Sequence edits to a minibinder against an alphaproteobacterial transposase

The starting design was a helical minibinder of 81 residues, modelled with its third and fourth helices against a transposase from Alphaproteobacteria. All structures and effects on binding described here were computed, not measured, and reflect how a structure prediction model judged each interface.

Target sequence, possibly a single domain of the protein: MEKSRVTSPPYVADRAVLADATDLIARFGIDAAIEAASRADRSRDLGNVVHFCRWRQVERLVVLLNADEVTGTVH

Starting binder: PSELEKVLDKLGFSEEEKELVKMMAKMMPEEGEDLFEYLKDVAEKQGKKGRKKTKKKVLKYIKEKIKGKKEVLEALEKAAQ

Modelled complex:
């Protein structure tokens, strides 16, 4: 049986979206969602609906990750 | 009519094309909201030429997204038989 062709699992965020969200948080901290929103706006101004929707996905993931408590490194 | 339907009318979507947008929004609610935001901005800022180019790009995007989801849904439905 062939299930091997899955390049990514069916899920809300793919690895590229997760990587972008993680990078923005590392670089912008609390302002990461603002940065993602800015990138979505630029994509819209350039007429790129695909990138616009992607940066909105990144923004949502950033909001989710920043809403979680600080990672397990805080004791 | 709904705010989405008003925007789609302003952008010149046919009834068939509107159904595609609504189907995407139902199948993928978060992406549907993103798309609505995008289209609303286009309706406010772009003229007829820009709106027509945007409609073409968006319909292609929607068709690709729906195709991928239909393949998954059909596989699930078949497995449930």
């Amino acid at each position: 049986m062939e299930k091997s062709r899955v390049t990514s699992p069916p899920y809300v965020a793919d690895r590229a979206v997760l990587a972008d969200a993680t990078d923005l948080i590392a670089r912008f901290g609390i302002d990461a969602a603002i940065e993602a929103a800015s990138r979505a706006d630029r994509s819209r101004d350039l007429g790129n609906v695909v990138h616009f929707c992607r940066w909105r996905q990144v923004e949502r993931l950033v909001v989710l990750l920043n809403a979680d408590e600080v990672t397990g490194t805080v004791h | 009519p709904s705010e989405l339907e008003k925007v789609l009318d302003k952008l010149g979507f046919s009834e068939e094309e509107k159904e595609l947008v609504k189907m995407m929004a139902k199948m993928m609610p978060e992406e549907g909201e993103d798309l609505f935001e995008y289209l609303k901005d286009v309706a406010e800022k772009q003229g007829k030429k820009g709106r027509k180019k945007t409609k073409k790009k968006v319909l292609k995007y929607i068709k690709e997204k729906i195709k991928g989801k239909k393949e998954v849904l059909e596989a699930l439905e078949k497995a449930a038989q």

Along binder helix 3, the acidic E30, D34, E37 and D41 formed salt bridges with a row of target arginines, R44, R56 and R60, while binder E31 hydrogen-bonded to target Q57. Binder Y38 rested against target R44, V49 and F52. From helix 4, binder Y61 covered target V49, V50 and C53, and binder K57 hydrogen-bonded to the backbone of target G47.

The first design carried Y38->F, and the modelled interaction got stronger. The phenylalanine kept the tyrosine's contacts and also reached target loop residues G47 and N48, although binder K57 lost its hydrogen bond. Removing the hydroxyl probably let the ring settle closer to the loop. This design became the baseline.

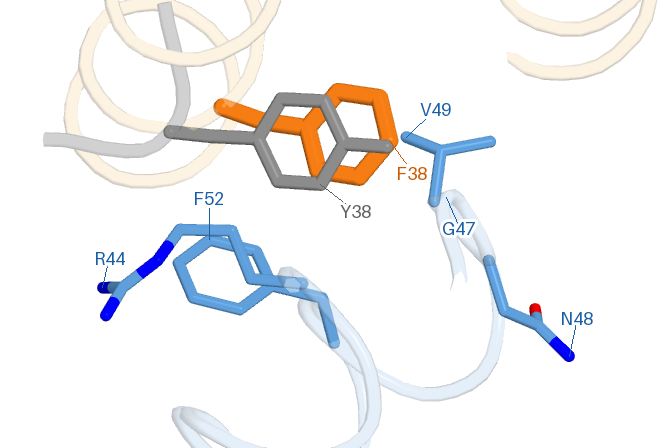
Y38->F with target R44, G47, N48, V49 and F52, showing the old side chain in gray, the new one in orange and target residues in blue. Only one of the repeated predictions is pictured each time, with dashes for its possible hydrogen bonds; some don't hold up in repeat predictions, and the text doesn't count them.

V58->S, in helix 4, left the predicted interaction about the same. The valine had leaned on target V49, whereas the serine only grazed it, and binder Y61 also lost contact with V49. This packing appeared dispensable, but the edit was not kept.

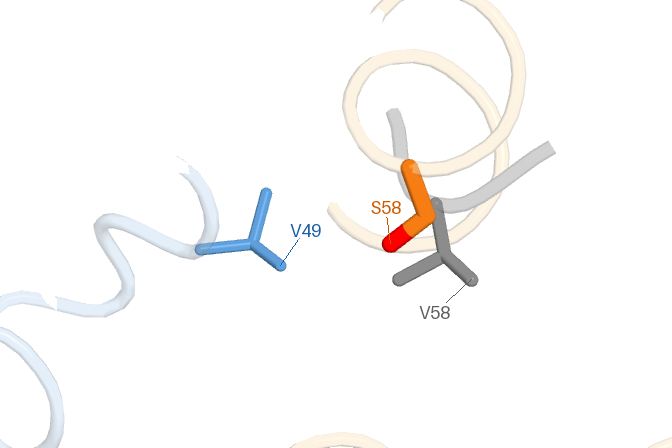
V58->S beside target V49.

K69->H, further along helix 4, made no appreciable difference to predicted stability. The lysine had no lasting target contact; the histidine lay against target P9, and binder K45 gained a salt bridge to target D45. The added contacts brought no evident benefit, and the baseline stood.

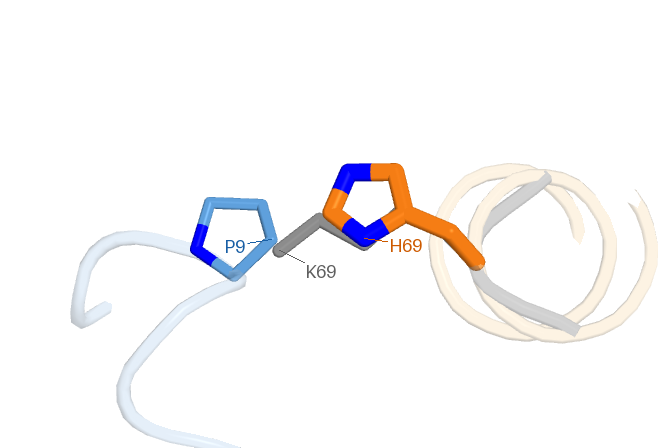
K69->H near target P9, with the old binder laid onto the new pose.

Together, E31->H and D41->E were predicted to destabilize the complex. The histidine preserved the hydrogen bond to target Q57 and added packing there. Binder D41 had rested against target R44, and the longer glutamate added a salt bridge to it but also approached target D45. Repulsion between the acids may have outweighed the gains, though neither edit was tested alone. Both were dropped.

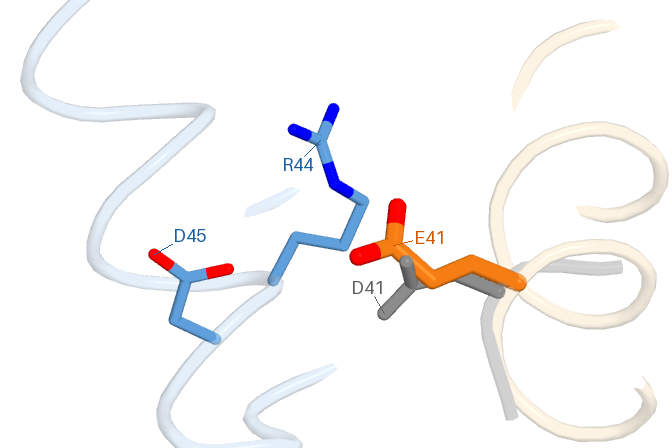
D41->E with target R44 and D45.

With D34->F and L35->I, the modelled interaction got weaker. The phenylalanine spread over target R56, Q57 and R60 but gave up the aspartate's salt bridge to R60, and binder E37 lost its bridge to target R44. Either side chain at binder position 35 only skimmed target V49 and C53. Lost charge pairing was the likelier cause, and the pair was set aside.

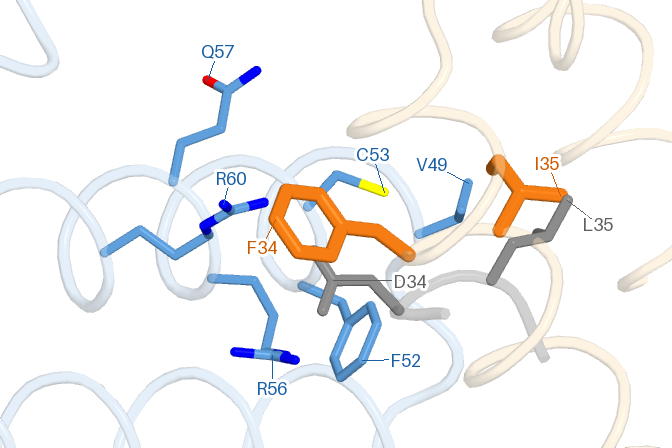
D34->F and L35->I with target V49, F52, C53, R56, Q57 and R60.

A design combining E37->F and D41->N weakened the modelled interaction and was not retained. Binder E37 had bridged target R44 and R56 while touching F52; the phenylalanine made only marginal contact with R56. The asparagine stayed against target R44. Removing two acids probably left helix 3 less suited to this positively charged surface.

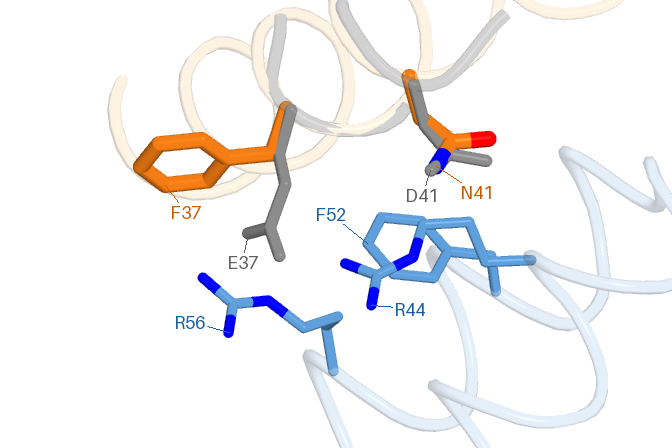
E37->F and D41->N with target R44, F52 and R56.

Pairing E30->L with E37->R was predicted to destabilize the complex. The leucine still touched target R60 but could not form a salt bridge. The new arginine lost the glutamate's contacts and put a positive charge near target R56. Either edit could have spoiled the charge complementarity, and the baseline was unchanged.

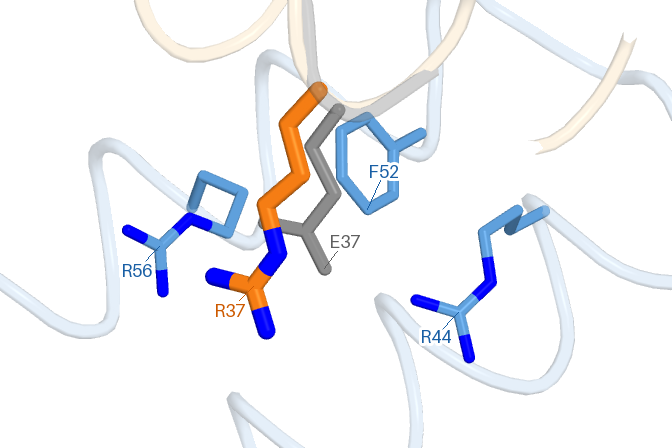
E37->R with target R44, F52 and R56.

K65->Q and V72->A, both in helix 4, made the modelled interaction stronger. Binder K65 had only brushed target Q57, and neither V72 nor the new residues held a lasting target contact. Binder E31 also lost its hydrogen bond to Q57, so the contacts did not explain the gain. Both edits joined Y38->F in the baseline.

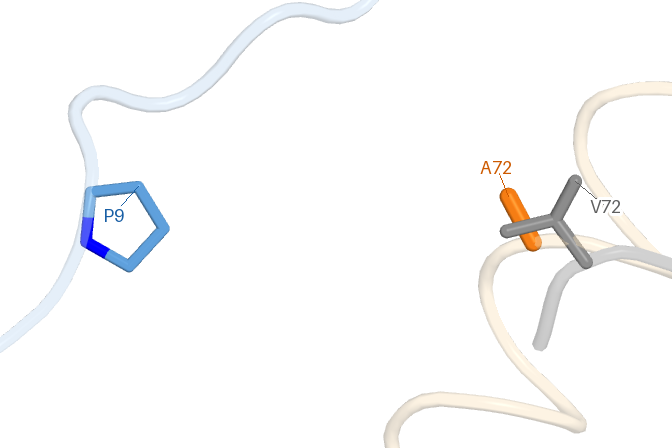
V72->A with target P9.

After E31->F, the modelled interaction got weaker. The glutamate had been at the fringe of target Q57 and R60, whereas the phenylalanine settled against target C53. The binder shifted, and its E30 lost the salt bridge to target R60. Accommodating the ring may have pulled helix 3 out of position, and the edit was dropped.

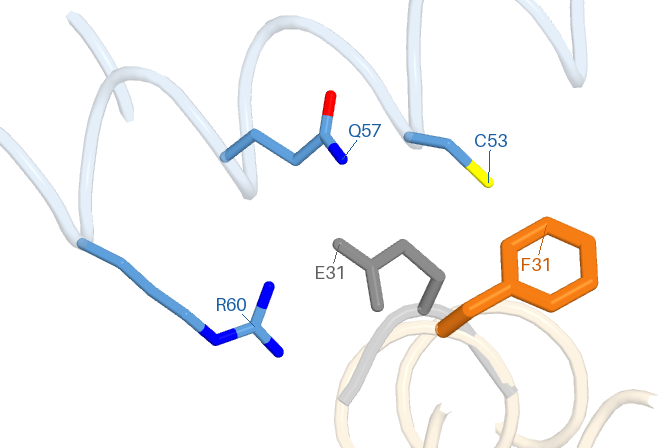
E31->F with target C53, Q57 and R60.

D41->E, this time with K57->D, was predicted to destabilize the complex and was not carried forward. The glutamate again bridged to target R44 while coming close to target D45, and binder position 57 remained in slight contact with target V49. The repeated result pointed toward repulsion from D45, without excluding a cost from the partner edits.

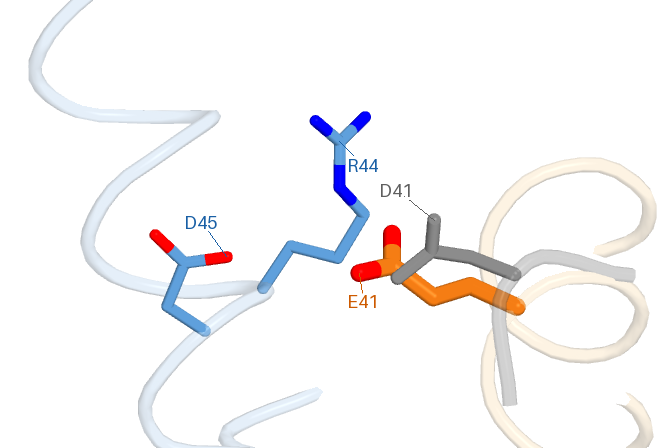
D41->E beside target R44 and D45.

The single edit F38->Q weakened the modelled interaction. The glutamine touched target R44, V49 and F52 but not G47 or N48, and the binder moved. Its E31, D34 and L35 gained packing, but its E37 lost hold of target F52 and R56, and its D41 came off target R44. The aromatic ring, which was retained, seemed to help position the whole helix.

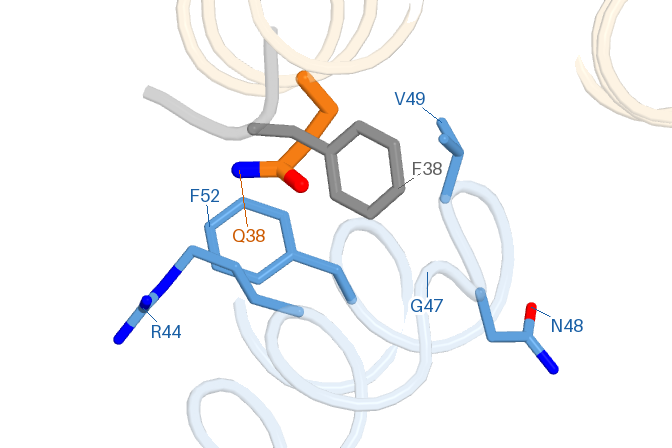
F38->Q with target R44, G47, N48, V49 and F52.

When F38->L was combined with Y61->M, the modelled interaction got much weaker. The binder could not be placed reliably, so no new contacts could be assigned. The edits removed both rings that had covered the hydrophobic patch around target V49, a plausible cause, though their separate shares were unresolved. Neither was kept.

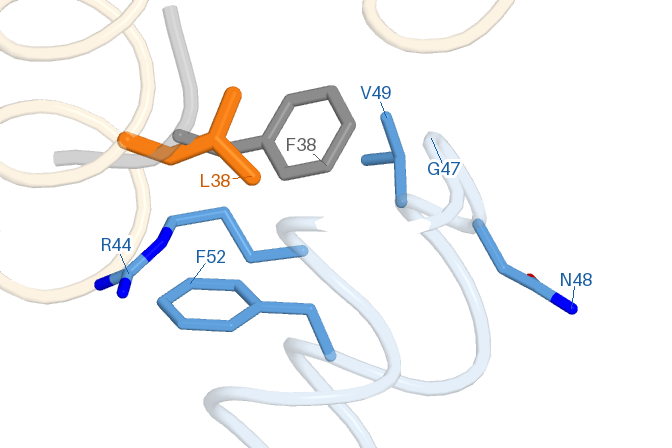
F38->L with target R44, G47, N48, V49 and F52.

F38->W was predicted to destabilize the complex severely. The tryptophan kept most of the phenylalanine's contacts, losing target N48, while binder E31 gained packing against target Q57. These modest differences did not account for so large an effect, although the bulkier indole may have fitted poorly beside the loop. The baseline kept F38.

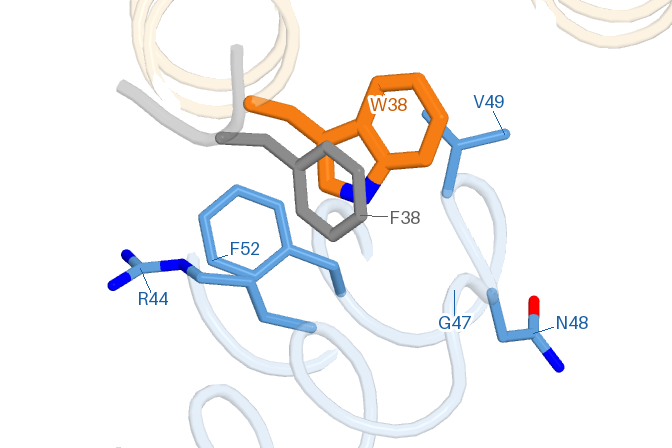
F38->W with target R44, G47, N48, V49 and F52.

On its own, F38->L made the modelled interaction much weaker. The leucine reached target V49 and F52 but not R44, G47 or N48, and binder E37 lost contact with F52. New contacts from binder L35 and K57 did not compensate. Leucine apparently could not span the site as a flat ring did, and a large loss did not require Y61->M. The edit was discarded.

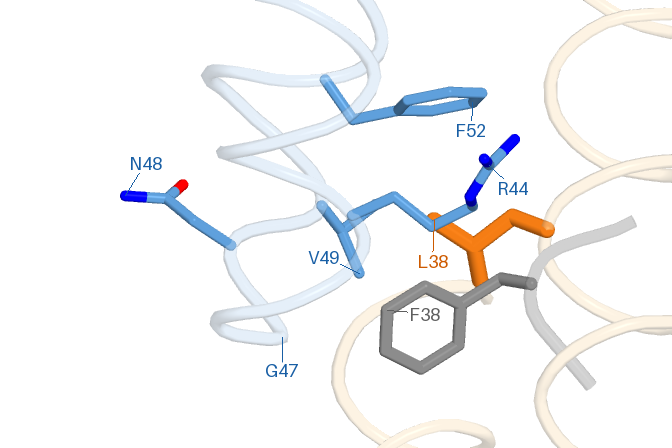
F38->L among target R44, G47, N48, V49 and F52.

The combination of V42->A and V58->S was predicted to stabilize the complex and became the baseline. Binder position 42 had no persistent target contact before or after, the serine largely withdrew from target V49, and binder E31 gained packing against target Q57. V58->S alone had been neutral on an earlier baseline, suggesting a role for V42->A or for the combination. The smaller side chains may have let the binder's helices settle differently.

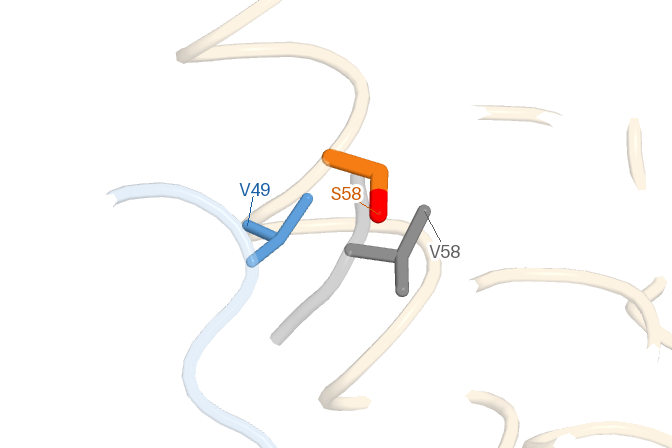
V58->S with target V49.

K22->L in helix 2 and E77->K in helix 4 together left the modelled interaction essentially unchanged. Neither position engaged the target consistently, before or after, which fitted the lack of effect. The edits were not adopted.

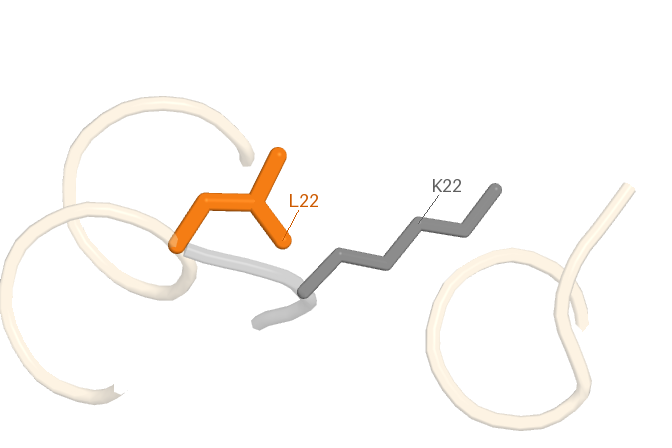
K22->L, with no target residue near enough to be drawn.

The best design overall carried Y38->F, V42->A, V58->S, K65->Q and V72->A. Its modelled interaction was much stronger than that of the starting design, and its interface was predicted with confidence.

Final binder: PSELEKVLDKLGFSEEEKELVKMMAKMMPEEGEDLFEFLKDAAEKQGKKGRKKTKKKSLKYIKEQIKGKKEALEALEKAAQ

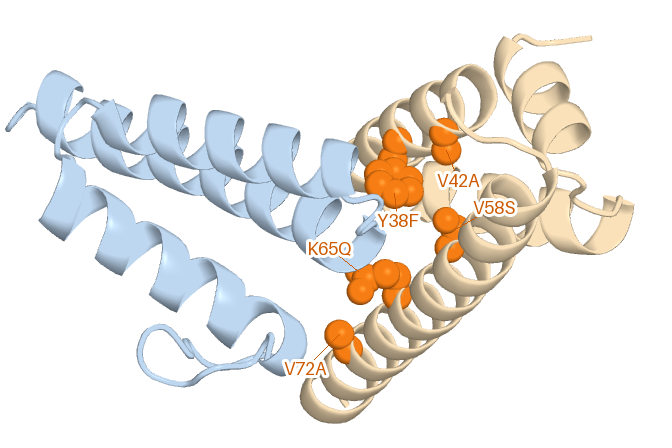
The whole final complex, with the target in pale blue, the binder in pale orange and side chains that differ from the start as orange spheres.

Against this target, the predictions favored an aromatic center flanked by acids. Binder position 38 did best as phenylalanine, lying against target R44, G47, N48, V49 and F52; tyrosine and glutamine were less favorable, and leucine and tryptophan much less so. Binder Y61 covered the neighboring target V49, V50 and C53, although it was never edited alone. Acidic side chains at binder positions 30, 34 and 37 paired with target R44, R56 and R60, supported by binder E31 at target Q57 and the short binder D41 at R44. Smaller side chains at binder positions 42, 58, 65 and 72 were favored in the pairs tested, for reasons the contacts left unclear. The predictions disfavored designs that replaced the helix 3 acids with hydrophobic or positive residues, or that extended the acid at position 41 toward target D45.